The target is a type II toxin-antitoxin system RelE/ParE family toxin from Chloroflexota.

Target sequence: MYELRFLDAALDDLKRLDKGVARRVISRLDWLSVNFELLTPESLTGVLSDFYKFRVGDYRVIYQTLPEERIIIVHAIGHRRDIYRNG

Starting binder: SLKALLRNKAREIVKAGHGEEEAKNYIHEVMNGGAGDQDVGGGADDEDDELADTKLILRATKKNIKMNQHTPVLPSYLMMKAAREQIIAQMEAQ

Backbone model:
């Protein structure tokens, strides 16, 4: 299984969520980390193809991996509609 | 070996932020608290939106720099510039 690590911005994102939402996001990320080797992750296209996205309802988690270390590095967590607010 | 050095450096760089212990403590607090799960939205159909995903990582990168988390796992300056140009091109195509 993979180990989860949060960059400072991602931890701040998590803390800004309502705790019930954060609980669901954490539960889904734990599932991702346990099952990651069985999955085909969804990458971003273009110049950011080293980054992956994980969907939790209307929320998106952007992450990278260190496959040899078996680490998932969470870069960002955001609501898909809120992203356009600052366009 | 060089690969071993890069792996060790990558692990140290992830630890350079507020890092692992603060995240573990917060996760433990949230998961063991009295709050129940909350609806996260979403229906059966989720539309992909590469523009929104790109904006999300760009904002997160700026935020990490503002919070003094400087680590090689962040997109480089050149990747940031190219990603902004990609956003502009996608907006013009829409």
């Amino acid at each position: 299984m993979y180990e989860l690590r949060f960059l400072d911005a991602a931890l701040d994102d998590l803390k800004r969520l309502d705790k019930g939402v954060a609980r669901r996001v954490i539960s889904r990320l734990d599932w991702l980390s346990v099952n990651f080797e069985l999955l085909t992750p969804e990458s971003l296209t273009g110049v950011l193809s080293d980054f992956y996205k994980f969907r939790v309802g209307d929320y998106r988690v952007i992450y990278q991996t260190l496959p040899e270390e078996r680490i998932i590095i969470v870069h960002a967590i955001g609501h898909r509609r809120d992203i356009y607010r600052n366009g | 070996s060089l690969k071993a050095l890069l792996r060790n450096k990558a692990r140290e760089i992830v630890k350079a932020g507020h890092g692992e212990e603060e995240a573990k403590n917060y996760i433990h607090e949230v998961m063991n608290g009295g709050a129940g799960d909350q609806d996260v939205g979403g229906g059966a159909d989720d539309e992909d939106d590469e523009l929104a995903d790109t904006k999300l990582i760009l904002r997160a990168t700026k935020k990490n720099i503002k919070m003094n988390q400087h680590t090689p796992v962040l997109p480089s300056y050149l990747m940031m510039k190219a990603a902004r140009e990609q956003i502009i091109a996608q907006m013009e195509a829409q």

Every structure and outcome here is computed, and none comes from a binding measurement.

The first variant, Val30→Ala in the binder's helix 2, is expected to hurt badly. Valine rests against target Ala22, Arg23 and Ile26, whereas alanine holds no lasting contact and the binder shifts. A methyl group is probably too small to fill this patch. The starting design remains the running best.

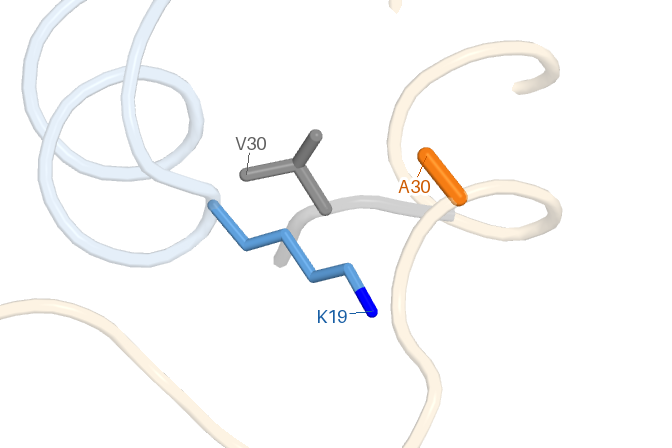
Val30→Ala with target Lys19, with the old side chain in gray, the new one in orange and the target in blue. Each close-up shows one of several predicted models, with close polar atoms joined by dashes; the description keeps to bonds found in a majority of the models.

Asp37→Tyr, in the long loop between helices 2 and 3, has a neutral predicted effect and is not kept. The aspartate's salt bridge with target Arg23 gives way to packing against Arg23 and Arg24 and a hydrogen bond to Ser27. The gains and losses may simply cancel.

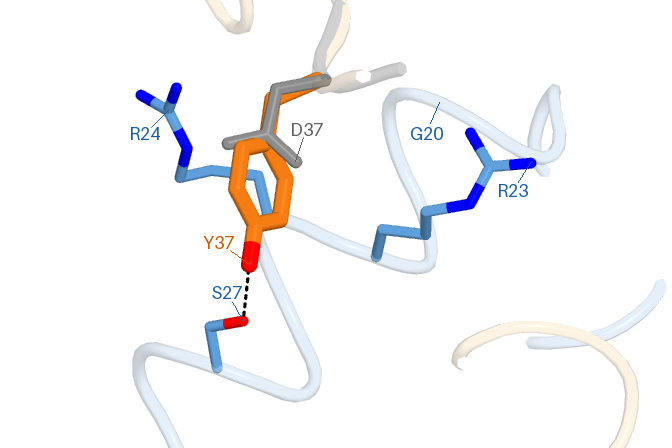
Asp37→Tyr with target Gly20, Arg23, Arg24 and Ser27.

For Val30→Glu + Glu47→Pro + Asp48→Tyr, the predicted effect is strongly negative. The variant cannot be placed reliably on the target, so only the old contacts offer clues. A charge enters the valine's packing site, and the loop loses the carboxylate that paired with target Lys53 and Arg55. Either could be costly, as could the rigid proline.

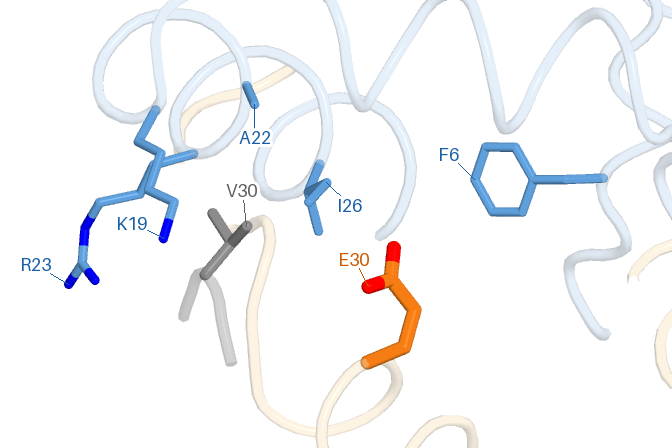
Val30→Glu, laid onto the earlier pose, with target Ala22, Arg23 and Ile26.

Glu20→Gln + Glu50→Tyr + Ile57→Val is also expected to hurt greatly, and its binding geometry is uncertain. In the running best, Glu20 in helix 2 pairs with target Arg5. In helix 3, Glu50 hydrogen-bonds to target Thr45, and Ile57 lies against target Phe51, Ile62 and His75. Since all change together, the blame cannot be assigned.

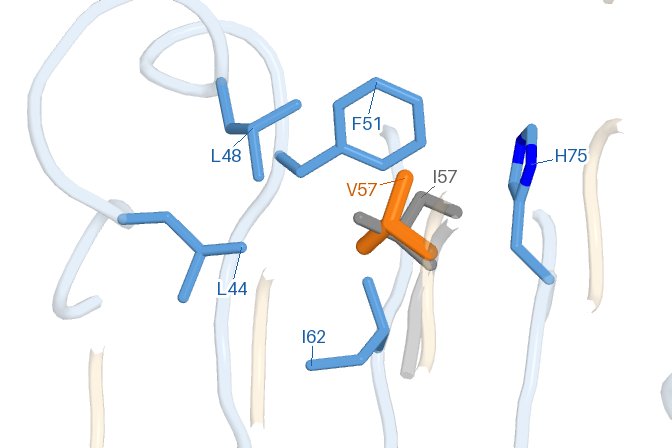
Ile57→Val with target Leu44, Leu48, Phe51, Ile62 and His75.

The loop substitution Glu47→Leu is expected to help and gives a new running best. Glutamate only grazes target Arg60 and Arg80, and leucine has no steady partner, so direct contacts do not explain the gain. Loop rearrangement might: the backbones of binder Gly43 and Ala44 now hydrogen-bond to target Asp58 and Arg60, and binder Asp46 no longer sits near the like charge of target Asp58.

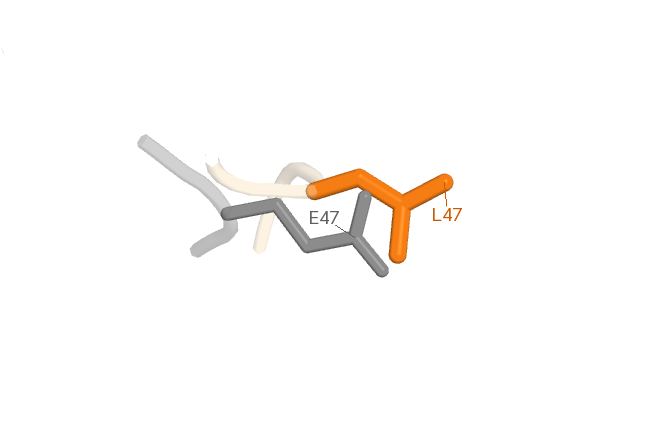
Glu47→Leu, with no target residue near enough to draw.

Arg11→Leu + Met31→Lys + Asp46→Asn has a positive predicted effect, and all three are carried forward. Lys31 in helix 2 keeps methionine's packing against target Ile26 and adds a salt bridge with target Asp30. Meanwhile, position 11 in helix 1 loses its bridge to target Glu69, and loop position 46 loses those to target Arg60 and Arg80. The lysine is a plausible contributor, but it is not tested alone.

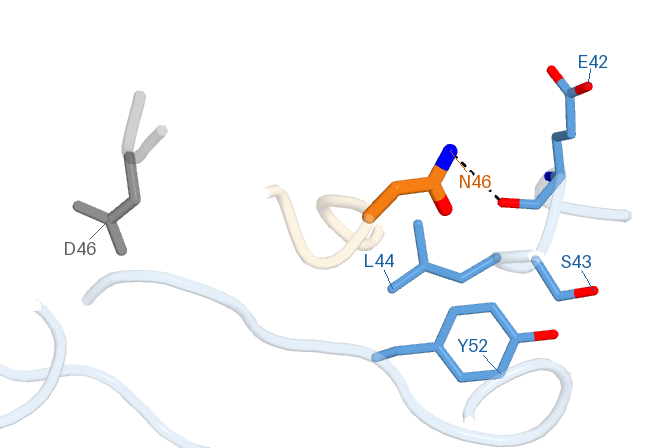
Asp46→Asn with target Glu42, Ser43, Leu44 and Tyr52.

With Gly42→Tyr + Gly43→Phe + Leu47→Glu, the prediction is sharply negative, and no dependable pose emerges. The glycines have little contact in the running best, while Leu47 now leans on target Lys53. Glycine permits backbone shapes that aromatic residues resist, so the loop may lose its fit, although removing the leucine could matter too.

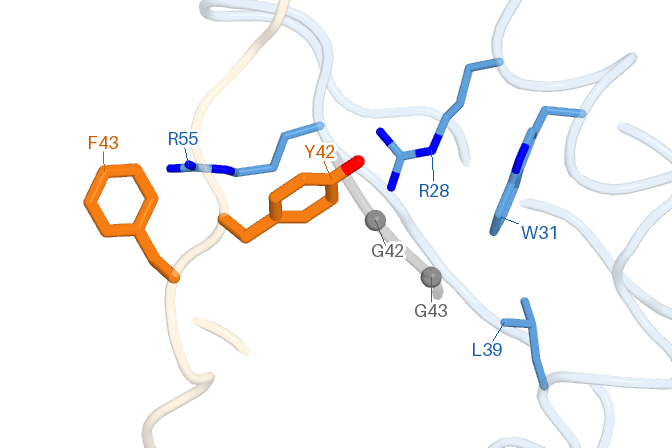
Gly42→Tyr + Gly43→Phe, laid onto the earlier pose, with target Arg28, Trp31, Leu39 and Arg55.

Leu11→Arg + Gln38→Asp + Leu56→Trp is expected to help, and this variant becomes the running best. In helix 3, Leu56 touches target Ile62 and Ile83. Tryptophan keeps those partners and extends to target Arg60, Ala76 and Ile77, suggesting that its broad ring fills this largely nonpolar surface better. Arg11 also restores the bridge to target Glu69, so the credit may be shared. Loop position 38 makes scant contact in either form.

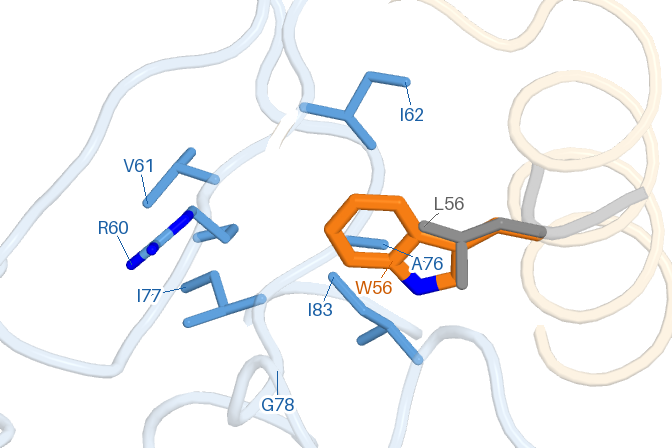
Leu56→Trp with target Arg60, Ile62, Ala76, Ile77 and Ile83.

Arg11→Lys + Gly34→Ser + Glu50→Asp is expected to hurt severely, leaving the binder's placement unresolved. Beforehand, Arg11 pairs with target Glu69, the loop backbone at Gly34 hydrogen-bonds to target Arg23, and Glu50 skims the target loop around Thr45. Even conservative substitutions alter reach and flexibility, but these contacts do not reveal the cause.

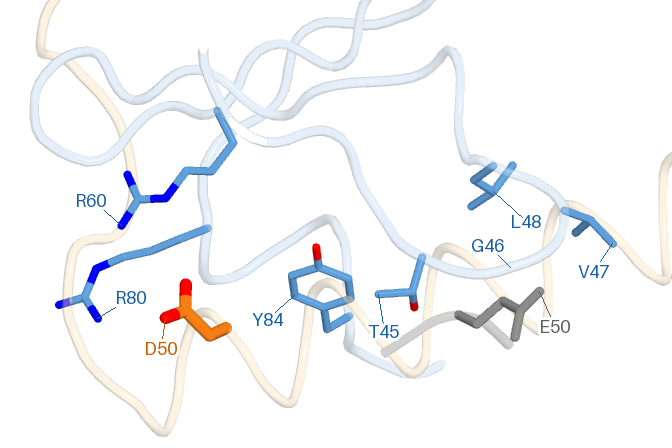
Glu50→Asp, laid onto the earlier pose, with target Thr45, Gly46, Val47 and Leu48.

On its own, Leu47→Glu has a large negative predicted effect. The backbone hydrogen bond from Leu47 to target Lys53 disappears, and glutamate finds no stable partner. Binder Lys63 and Met67 also lose packing against target Asp12, and binder Asn64 loses its bond to the backbone of target Asp8. In this sequence, a loop change seems to unsettle the far end of helix 3.

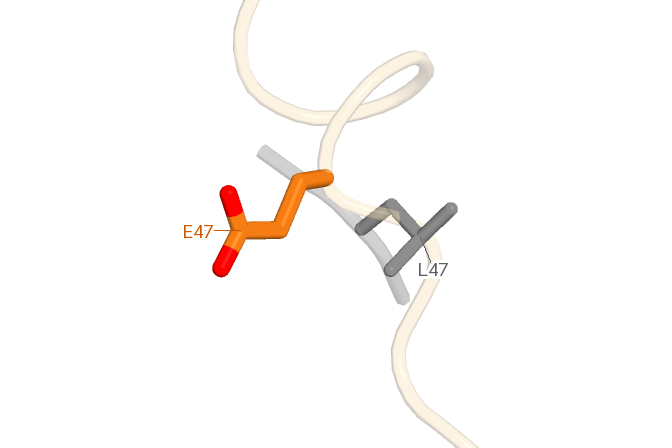
Leu47→Glu, with no target residue within drawing distance.

The predicted effect of Gly43→Ile + Asp45→Phe + Asp48→Trp is heavily negative, with no trustworthy model of the complex. In the running best, Asp45 forms a salt bridge with target Arg60, while Gly43 and Asp48 brush target Arg55 and Lys53, respectively. Bulky hydrophobic groups probably suit this basic surface less well than a flexible, acidic loop does.

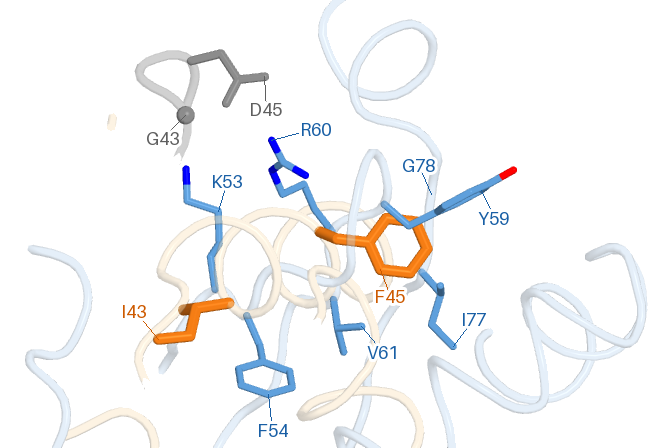
Gly43→Ile + Asp45→Phe, laid onto the earlier pose, with target Lys53, Phe54, Tyr59 and Arg60.

Asn64→Leu + Tyr77→Asn + Arg84→Trp is expected to hurt a great deal. The amide of Asn64, in helix 3, hydrogen-bonds to the backbone of target Asp8 and Ala9. A leucine side chain cannot do this, and in the shifted pose it meets target His75 instead. Positions 77 and 84 in helix 4 lose their faint contacts. Loss of a polar anchor is a reasonable explanation, though not an isolated one.

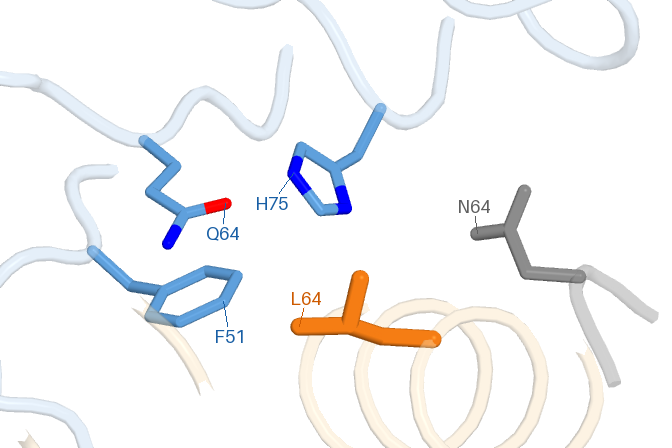
Asn64→Leu with target Phe51, Gln64 and His75.

Val30→Gln + Asp38→Gln + Glu50→Tyr likewise gives a strongly negative prediction. Gln30 leaves the patch formed by target Ala22, Arg23 and Ile26 and only just reaches target Lys15 and Lys19. Position 38 stays marginal, and Tyr50 settles against target Leu44. As with alanine and glutamate earlier, the result is consistent with position 30 needing a branched nonpolar side chain.

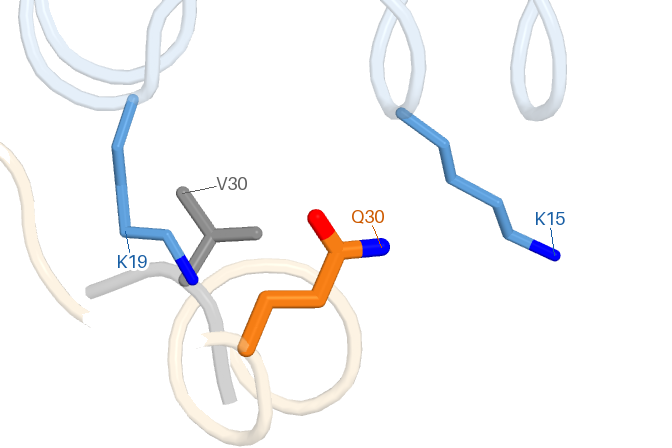
Val30→Gln with target Lys15 and Lys19.

Ala10→Gly + Asp39→Ala + Ile87→Thr is expected to hurt and is set aside. Ile87 in helix 4 contacts target Val47, which the smaller, more polar threonine fails to do. Position 10 in helix 1 and position 39 in the loop remain peripheral. The lost packing may be responsible, as may glycine's tendency to weaken helices.

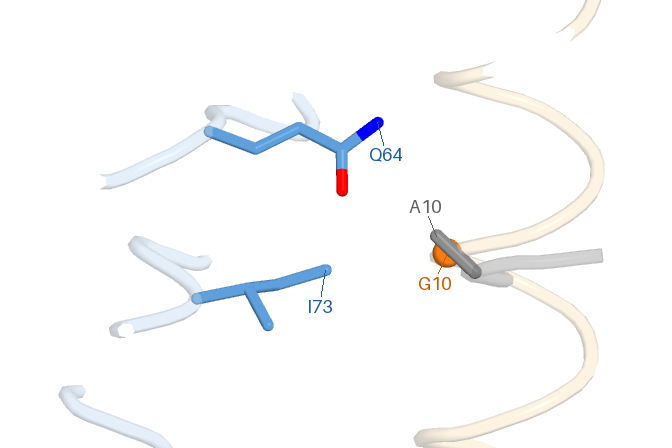
Ala10→Gly with target Gln64 and Ile73.

For Glu22→Phe + Lys31→Arg + Tyr77→Met, the predicted effect is very negative and the pose uncertain. Glu22 in helix 2 normally lies against target Leu11 and pairs with target Lys15, a salt bridge that phenylalanine cannot make. Arginine could in principle preserve the bridge to target Asp30, and binder Tyr77 has little contact to lose. This makes position 22 a suspect, without proving it.

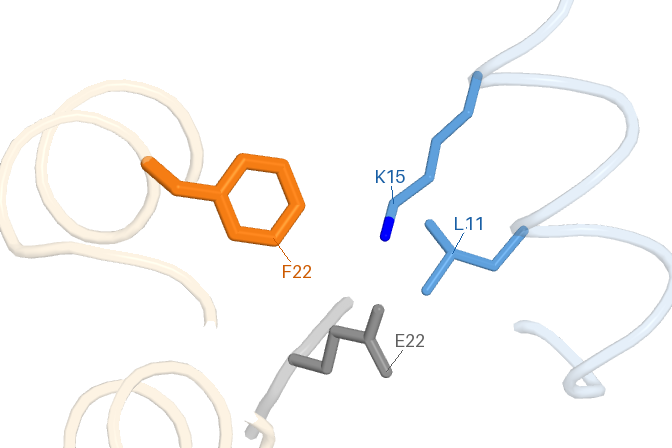
Glu22→Phe, laid onto the earlier pose, with target Leu11 and Lys15.

Asn46→Asp + Leu47→Glu + Arg84→Phe is expected to help and takes over as the running best. Asp46 regains salt bridges with target Arg60 and Arg80. Where Arg84 hardly reaches target Phe51, phenylalanine packs against both that ring and target Leu48. Glu47 again has no steady contact. Because it is damaging alone, its companions apparently offset or remove its cost through charge pairing, hydrophobic packing or both.

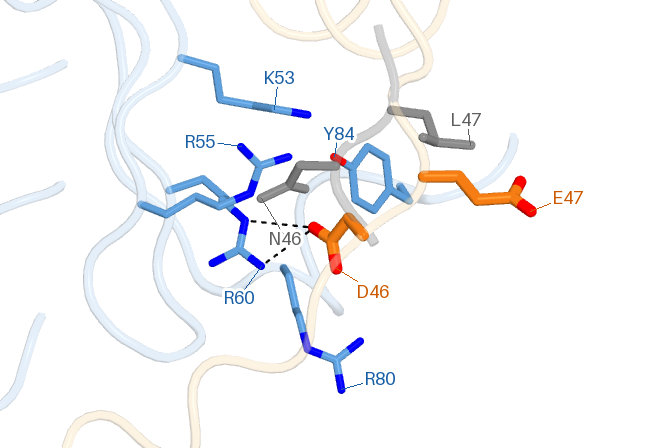
Asn46→Asp + Leu47→Glu with target Lys53, Arg55, Arg60, Arg80 and Tyr84.

Glu22→Asn + Ala44→Asp + Met67→Leu leaves the prediction about level and is not adopted. Position 22 loses its bridge to target Lys15, and loop position 44 its backbone bond to target Arg60. In helix 3, Leu67 touches target Asp8 as methionine does. The Lys15 bridge therefore appears dispensable in this setting, which cautions against blaming its loss alone for the earlier phenylalanine result.

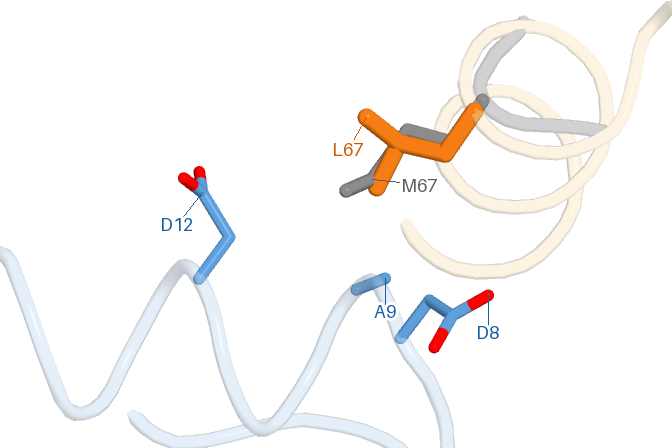
Met67→Leu with target Asp8, Ala9 and Asp12.

Glu50→Asn is expected neither to help nor to hurt, so glutamate stays. The shorter asparagine retains a hydrogen bond to target Thr45 but gives up the bond to its backbone, along with packing against target Leu44 and Thr45. Neither these extra contacts nor the charge seems essential.

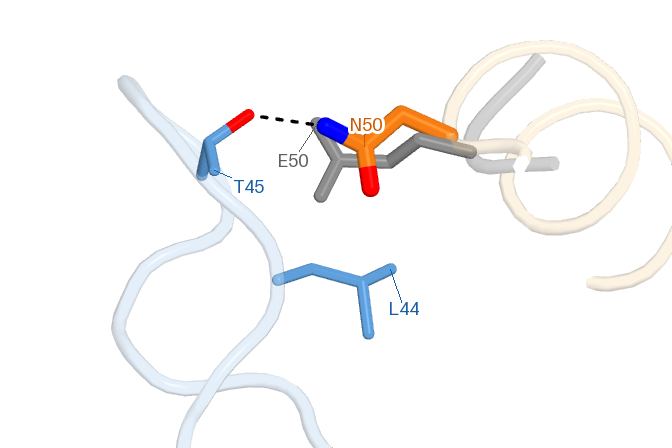
Glu50→Asn with target Leu44 and Thr45.

Val14→Asp + His18→Arg + Asp46→Glu makes little predicted difference, and the running best stands. In helix 1, Asp14 trades packing against target Ile73 and a backbone bond to target Arg5 for a salt bridge with that arginine. In the following loop, Arg18 turns a hydrogen bond to target Asp8 into a salt bridge. Glu46 pairs with target Lys53, Arg55 and Arg60 but releases Arg80. Added salt bridges need not pay, perhaps because charged groups must shed water to form them.

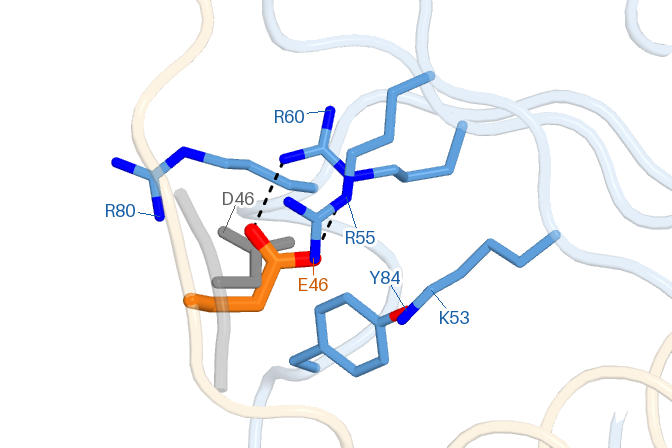
Asp46→Glu with target Lys53, Arg55, Arg60, Arg80 and Tyr84.

The best design overall differs from the start by Met31→Lys + Gln38→Asp + Leu56→Trp + Arg84→Phe, since positions 11, 46 and 47 have returned to their original residues. It is predicted to be far better than the start, and its interface is modelled with confidence.

Final binder: SLKALLRNKAREIVKAGHGEEEAKNYIHEVKNGGAGDDDVGGGADDEDDELADTKWILRATKKNIKMNQHTPVLPSYLMMKAAFEQIIAQMEAQ

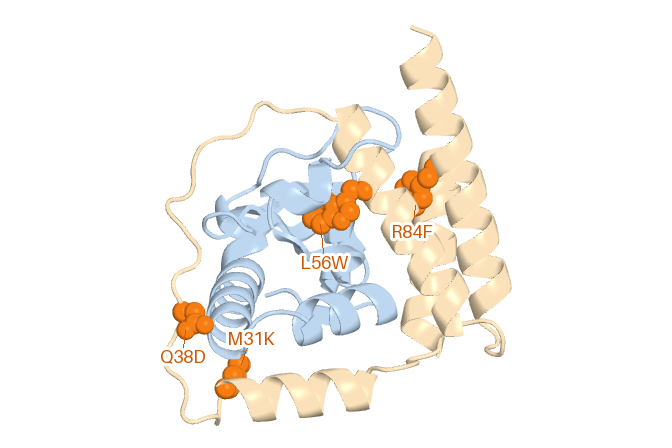
The whole final complex, with the target in pale blue, the binder in pale orange and side chains that differ from the start as orange spheres.

Against this target, the predictions favor hydrophobic anchors on several binder helices. The clearest case is Val30, whose branched side chain fits target Ala22, Arg23 and Ile26. Support for the others comes from combined substitutions: a large aromatic at position 56 against target Ile62, Ala76 and Ile83, isoleucine at 57 and phenylalanine at 84 against target Phe51, and isoleucine at 87 against target Val47.

Around these anchors, the favored design uses Asn64 to hydrogen-bond to the target backbone, with Arg11 and Lys31 facing target Glu69 and Asp30. Its flexible, acidic loop runs along target Arg55, Arg60 and Arg80. Binder positions 37 and 50 tolerate some change, while the preference at 47 depends on the rest of the sequence. The predictions argue against shrinking Val30 or making it polar, loading the loop with bulky hydrophobic residues in place of its glycines, and assuming that another salt bridge always helps.